# Varying a nanobody against GreB

The target is the bacterial transcription elongation factor GreB: MSKAFVKESEGGEDDDEDRPEPKRPAGGNHITPEGYRALQQELERLWKVERPRVTDEVATAAAQGDRSENAEYIYGKKKLREIDRRVRFLTKRLDAVTVVEPQKEQLGKVYFGAWFTIEDEDGNENTYRIVGTDEVDLAARKISVRSPVAQALLGKREGDTAVVQRPKGPTEVTIIKVWYEGVP

The starting nanobody, numbered sequentially like the target: QVQLVETGGGLVQTGGSLRLSCKASGRDFFSAVMGWFRQAPGKERDFVAKINFLGSSITYADSVKGRFTISRDNASNMVYLLMNNLKPEDTAVYYCAAYRPYAIRGGSPSAVAYWGQGTQVTVSS

Predicted structure:
Amino acid sequence: MSKAFVKESEGGEDDDEDRPEPKRPAGGNHITPEGYRALQQELERLWKVERPRVTDEVATAAAQGDRSENAEYIYGKKKLREIDRRVRFLTKRLDAVTVVEPQKEQLGKVYFGAWFTIEDEDGNENTYRIVGTDEVDLAARKISVRSPVAQALLGKREGDTAVVQRPKGPTEVTIIKVWYEGVP
Amino acid sequence: QVQLVETGGGLVQTGGSLRLSCKASGRDFFSAVMGWFRQAPGKERDFVAKINFLGSSITYADSVKGRFTISRDNASNMVYLLMNNLKPEDTAVYYCAAYRPYAIRGGSPSAVAYWGQGTQVTVSS
């Protein structure tokens, strides 16, 4: 097993050798407390449950003979590589992100971590939460702080209007309600 | 919560070796950056070493580089500090530490979320 992790340092002999990352806009490395815990829980599940299980399946398949033609062995090795890639990614993100907790002066205003409901001119309501890029989940209505909707609303209050750039063109919306997770 | 329990301290002669162990437990411990600090009598806690979850990022204080080795075993939730070529100035209470998730992970004790109770290391001539 290579000791690459032990010897890894700043400064690049990698594909991205020494070119500075572009400066991220404000909030690019921000995460909600819930999002941080979710990343930790995923890493824990991968490390304590999934990886040991797949490792055992690979070992069992390897005992069956010709490894190059054993579908269970080949599939299991592929799965381990996927798990290890994800574990490395999650470790890097957990080391880099900044947890942002809501502040009392933000109540009623759209900031990072806010839930909000907007209404368009046709009376259609949509509810979203502004979150960090590591916790985006469109099915759960969690949108990136970098998204056009979030950017148009940041800093505004309940009752304010804004123009949101949508695929079908600019749309005027009104902020109906703003709230924060775990705050009444 | 997180509990950190150190073992392996004791009395050793100059030039000797000790291996400190830290057993970590609790849900908030997992994936934390872990480290060791030490506190000599009348001094503030000083940074010794830190290690991230995978061991891919390790940092030592200058005073211990080349003599001390930090490692971790995530299967057993253990963090170790192997101390070789010990000197009288290494005499201190050694603390296992778990870092805050979003703190700047430097040598400051304020970056630490959880401390162990400490274990005494005494290096005699």

Nothing here is measured in the lab: all structures and binding effects are computational predictions.

## 1. P101N

The prediction is that P101N strengthens binding. In the binder's CDR3, proline only grazes the target's Y36, whereas N101 makes a backbone hydrogen bond to it. The pose shifts, and binder S31 gains a hydrogen bond to target Q40. Releasing proline's rigid backbone may let the loop settle better. This variant becomes the running best.

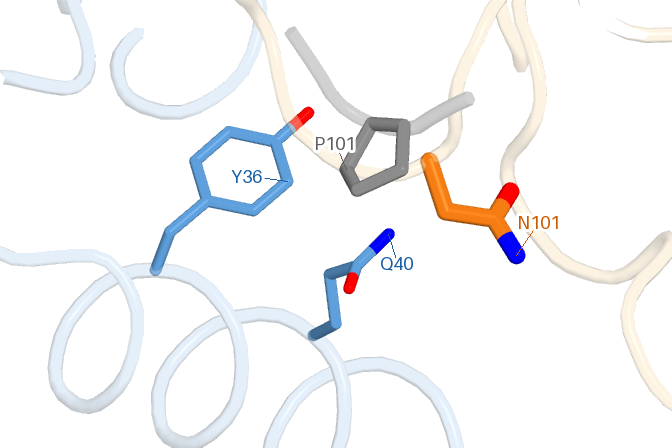
P101N near target Y36 and Q40, with the old side chain gray, the new one orange and target residues blue. Only one of the repeated predictions is pictured each time, with dashes for its possible hydrogen bonds; some don't hold up in repeat predictions, and the text doesn't count them.

## 2. F30M + V33I + Y102F + I104L

The F30M + V33I + Y102F + I104L variant is predicted to bind far less tightly than the running best, with no reliable pose. Before the change, F30 in CDR1 rests against target L43, E44, W47 and K48, and Y102 in CDR3 against target Y36 and V99. Binder V33 and I104 hardly reach the target. Losing F30's ring could be costly, but no change is tested alone.

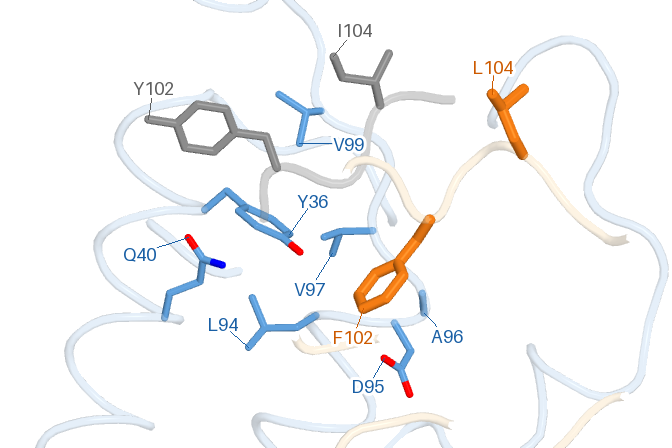
Y102F and I104L laid onto the earlier pose, near target Y36, D95 and V99.

## 3. I104S

With I104S, predicted target engagement is about the same. Isoleucine only brushes target V99, and serine finds no lasting contact in a shifted pose. The large hydrophobic side chain seems to contribute little here. The running best stays, keeping I104.

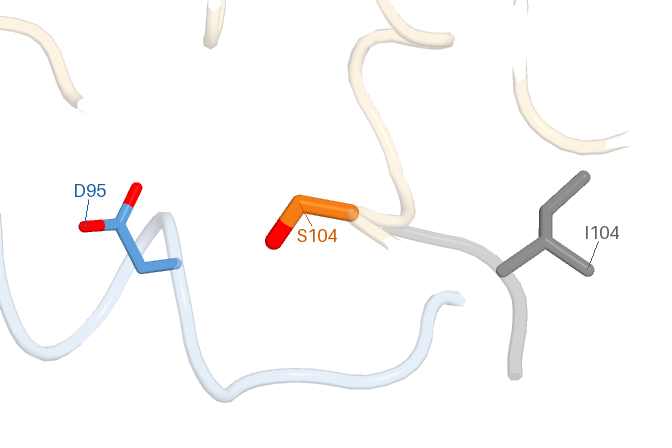
I104S near target D95, with the old binder laid onto the new pose.

## 4. F30Q + N101L + Y102F + R105Y

F30Q + N101L + Y102F + R105Y makes the binder far worse in the prediction, leaving its placement uncertain. Polar glutamine seems a poor substitute for F30 beside target L43 and W47. However, the CDR3 changes also replace residues touching target Y36, V99 and T98, so the blame cannot be assigned.

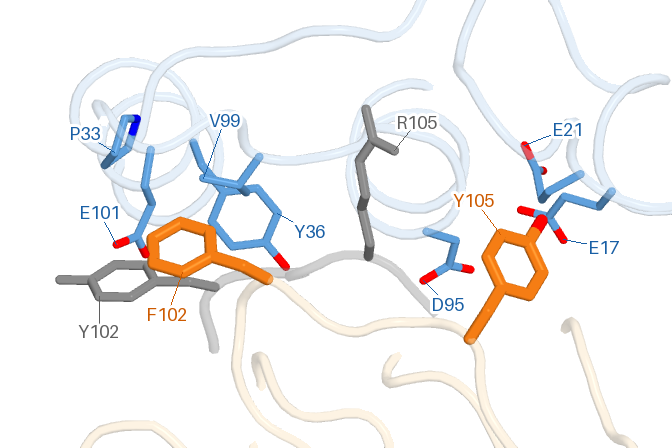
R105Y and Y102F laid onto the earlier pose, near target Y36, D95 and V99.

## 5. S56N

Predicted affinity following S56N turns out lower. At this CDR2 position, serine and asparagine both just skim target T91. The pose shifts, but the contacts don't explain the loss. The running best keeps S56.

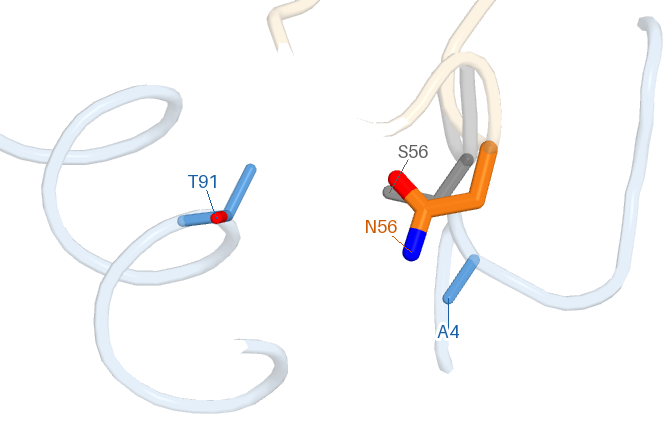
S56N near target A4 and T91, with the old binder laid onto the new pose.

## 6. F30Y + S31T + N52L + I104Y

Here F30Y + S31T + N52L + I104Y sharply lowers predicted binding, and no dependable pose emerges. In CDR2, N52 hydrogen-bonds to target D95, which leucine's side chain cannot do. The variant also adds a hydroxyl to the well-packed F30, alters S31 at its bond to target Q40, and enlarges the peripheral I104. Any of these could contribute.

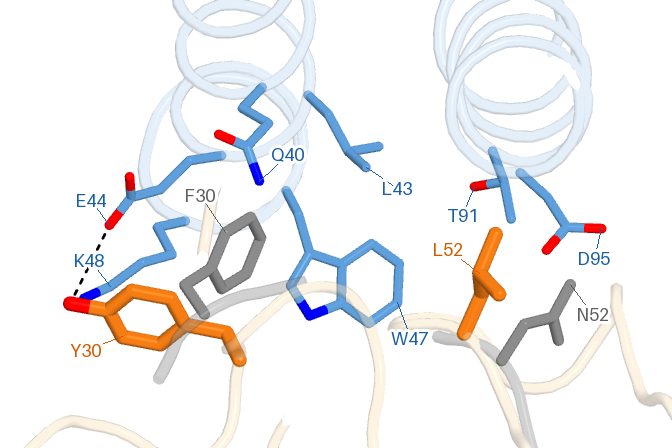
F30Y and N52L, with target L43, W47, T91 and D95.

## 7. A32P + V33H

A32P + V33H is expected to strengthen binding. In CDR1, A32 has no stable contact, while P32 nestles against target Q40 and L43. V33 barely reaches target D95, while H33 hydrogen-bonds to it, a natural pairing of histidine with a carboxylate.

The pose shifts: binder F29 gains a backbone hydrogen bond to target K48, N52 meets target T91, and F53 meets target V87. The hydrogen bonds from binder S31 and N52 are lost. Both changes add contacts, so neither gets sole credit, and both enter the running best.

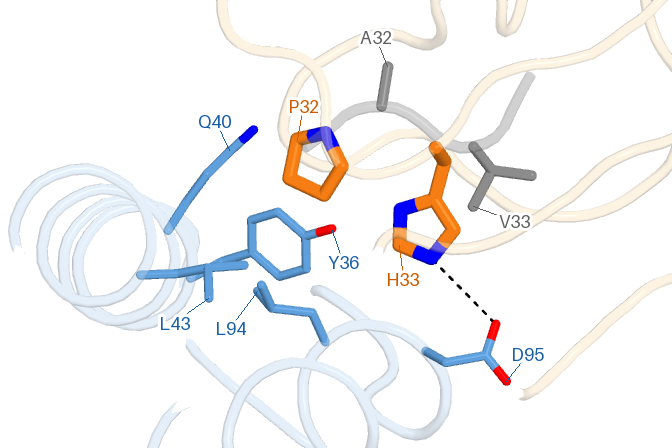
A32P and V33H near target Q40, L43 and D95.

## 8. F53L + A103E + I104S + R105P

The F53L + A103E + I104S + R105P variant is modelled as binding more tightly than the running best. In CDR2, L53 keeps phenylalanine's contacts with target L43 and W47 but lets go of V87. In CDR3, S104 sits against target Y36, which isoleucine only grazed. E103 and P105 touch the target lightly, and R105's hydrogen bonds to the target backbone at A96 and V97 disappear.

Elsewhere, binder N52 regains its bond to target D95 and L54 reaches target W47, while F29 and S57 lose hydrogen bonds and P32 leaves target L43. The gain may reflect a better overall fit of the loops. The whole set is carried forward.

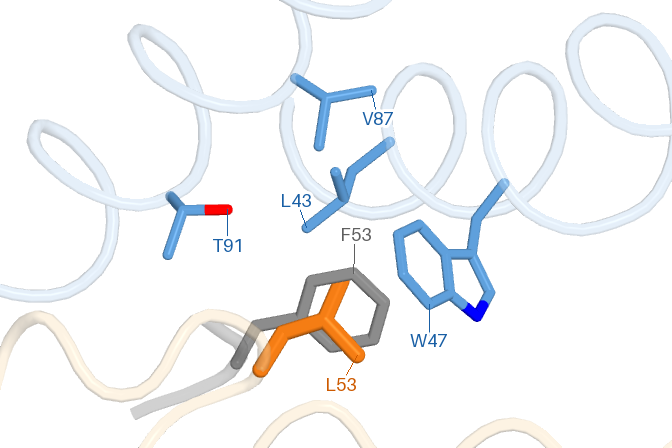
F53L beside target L43, W47, V87 and T91.

## 9. F30H + S104I

With F30H + S104I, predicted engagement falls steeply and the pose is unresolved. Histidine is smaller and more polar than F30, so it may cover target L43 and W47 poorly. Isoleucine replaces the serine against target Y36, but earlier designs tolerated it. That makes F30H the likelier cause, though not a proven one.

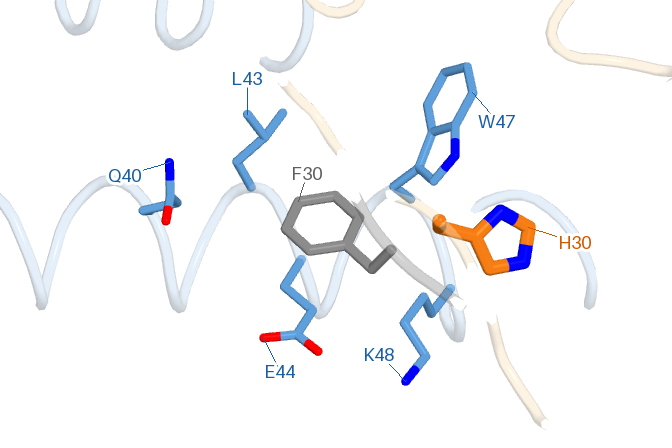
F30H laid onto the earlier pose, near target L43, E44, W47 and K48.

## 10. D28E + F30T + L53I + P105R

D28E + F30T + L53I + P105R makes predicted binding much worse, with no trustworthy pose. Binder D28 holds target K48 through a salt bridge and a backbone hydrogen bond, while P105 is marginal. F30 and L53 share the target's L43 and W47, and shrinking one while reshaping the other may spoil that packing.

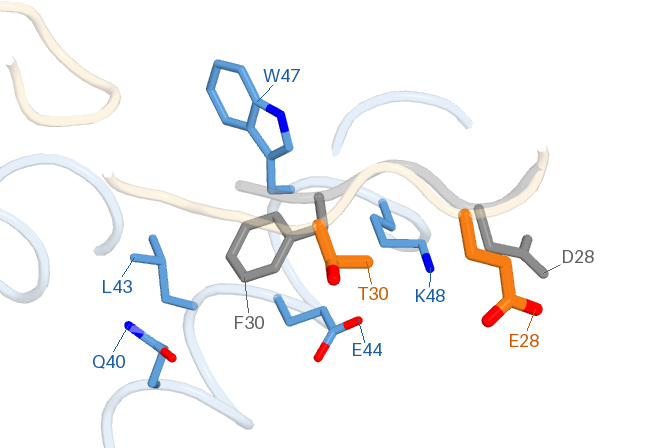
F30T and D28E laid onto the earlier pose, near target L43, W47 and K48.

## 11. L54W

Computed affinity following L54W turns out far lower, and the binder cannot be placed with confidence. In CDR2, L54 fits among target W47, V87, R88 and T91. This lone change suggests that the space suits a compact hydrophobic side chain and cannot take tryptophan's bulk.

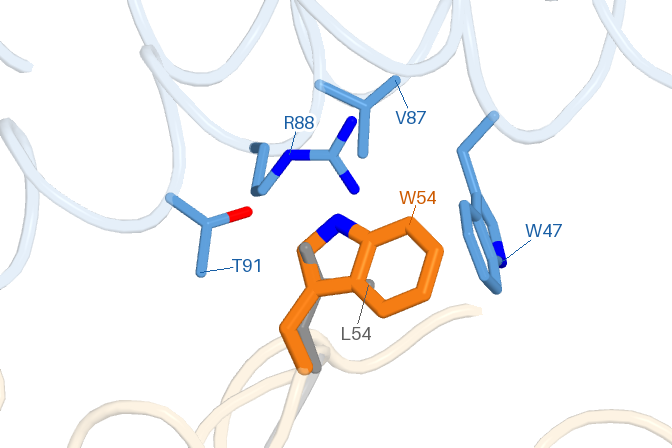
L54W laid onto the earlier pose, among target W47, V87, R88 and T91.

## 12. D28E + H33N

Here D28E + H33N lowers predicted binding. Glutamate keeps D28's charge but loses both the salt bridge and the backbone bond to target K48. N33 loses histidine's hydrogen bond and packing with target D95. Both CDR1 sites seem to depend on geometry as well as polarity, though their costs cannot be separated.

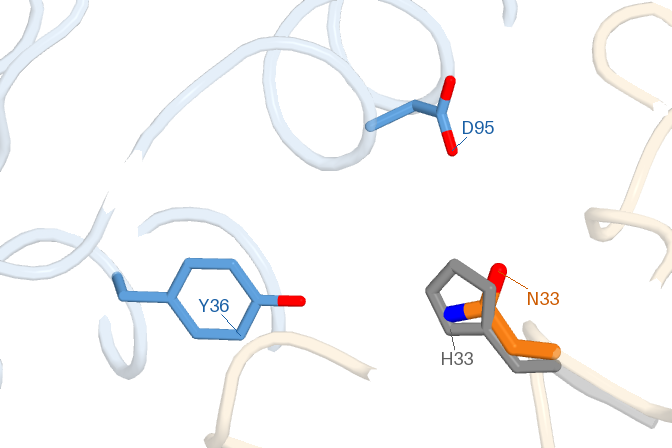
H33N near target Y36 and D95.

## 13. P32A + L53Q + N101L + Y102L

The prediction is that P32A + L53Q + N101L + Y102L greatly weakens binding, with no settled pose. In the running best, Y102 now lies along target R37, Q40 and Q41, hydrogen-bonding to E44 and, through its backbone, to Q40. Leucine has neither its ring nor its hydroxyl. The variant also removes the proline against target Q40 and puts a polar group beside target L43 and W47, so several causes are plausible. Binder N101 has little contact to lose.

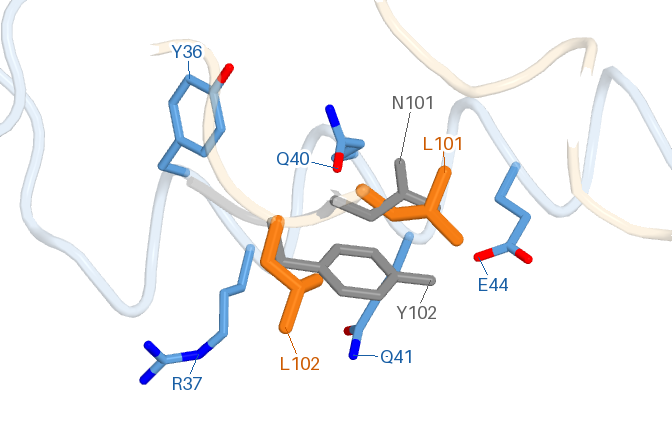
Y102L and N101L laid onto the earlier pose, near target R37, Q40, Q41 and E44.

## 14. N52Y + L54W + S56N + Y102D

The N52Y + L54W + S56N + Y102D variant is expected to bind far less tightly, and its pose is uncertain. L54W, already damaging alone, could be enough. Y102D also brings a negative charge toward target E44, and N52Y replaces a small partner of target D95 with a bulky ring. The effect of S56N, near target T91, cannot be isolated.

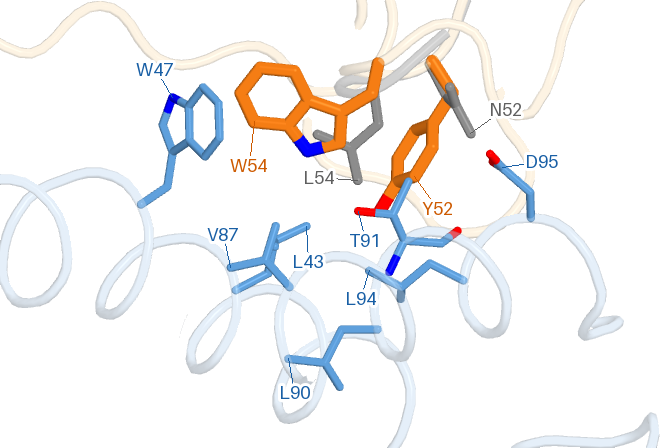
L54W and N52Y laid onto the earlier pose, near target W47, V87, T91 and D95.

## 15. N52L + Y102W

With N52L + Y102W, modelled engagement is greatly reduced. L52 still touches target T91 but loses the hydrogen bond to D95. W102 gives up tyrosine's hydrogen bonds and lies against target Y36, Q40, L43, T91, L94 and D95.

In the shifted pose, binder L54 trades target T91 for D84, S56 bonds to T91, and P32 and L53 lose packing. Tryptophan's broad contact apparently fails to repay these losses.

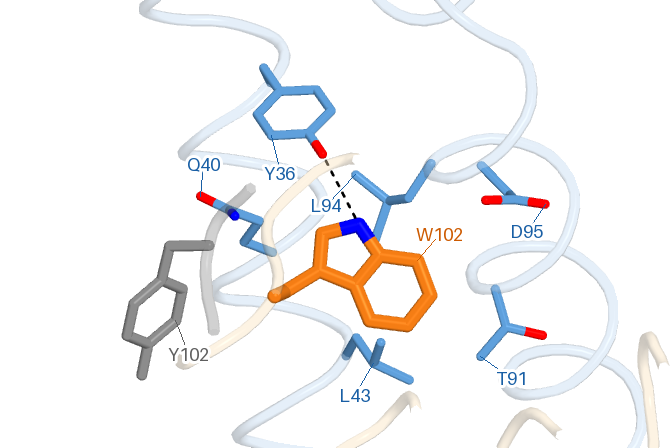
Y102W near target Y36, Q40, L43 and D95, with the old binder laid onto the new pose.

## 16. Y102R

Y102R makes the binder worse in the prediction. Arginine might seem a good partner for target E44, but it only brushes target Y36 and Q40, losing tyrosine's packing and hydrogen bonds. Binder P32, S57 and S104 lose contacts too, suggesting that tyrosine helps seat the wider interface.

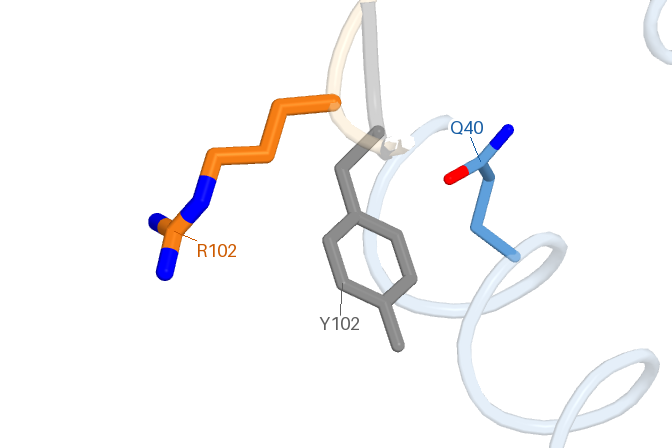
Y102R near target Q40, with the old binder laid onto the new pose.

## 17. S56N

Predicted affinity following S56N turns out higher. Where serine skims target T91, asparagine now hydrogen-bonds to it and rests against target K92. Binder N52 trades its packing for a bond to T91's backbone, L53 reaches T91, and S57 regains its bond to target D95.

The same change hurt in variant 5. The changes adopted since then have probably positioned CDR2 so that the longer amide can find a partner. N56 is kept.

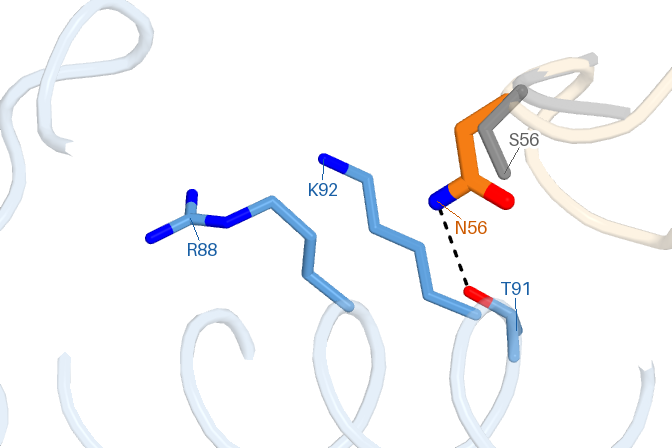
S56N beside target R88, T91 and K92.

## The final design

Variant 17 is the best overall, combining A32P + V33H + F53L + S56N + P101N + A103E + I104S + R105P. It is predicted to bind far better than the start, with a confidently modelled interface.

Its sequence is: QVQLVETGGGLVQTGGSLRLSCKASGRDFFSPHMGWFRQAPGKERDFVAKINLLGNSITYADSVKGRFTISRDNASNMVYLLMNNLKPEDTAVYYCAAYRNYESPGGSPSAVAYWGQGTQVTVSS

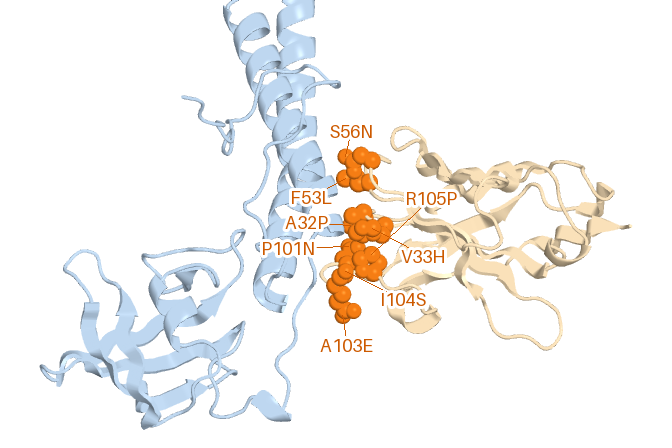
The final complex, with the target pale blue, the binder pale orange and side chains that differ from the start as orange spheres.

## What the predictions favor against GreB

The predictions favor hydrophobic cover for the helical surface around target L43, W47 and V87, supplied by binder F30, L53 and L54. Position 54 favors compact leucine over tryptophan. Every variant replacing F30 fares far worse, though always with other changes present.

Around target T91 and D95, they favor well-placed hydrogen-bonding side chains: binder H33, N52, N56 and S57, with N56 helping only in the later setting. Near target Q40 and E44, they favor tyrosine at binder position 102 for its ring and hydroxyl, with P32 also against Q40. Binder D28 meets target K48, and a small serine at 104 suffices against target Y36.

Avoid extra bulk at binder position 54 and arginine at 102. On the weaker evidence of combined changes, also avoid replacing F30, putting hydrophobic residues at 52, or assuming that similar polar residues can stand in for D28 and H33.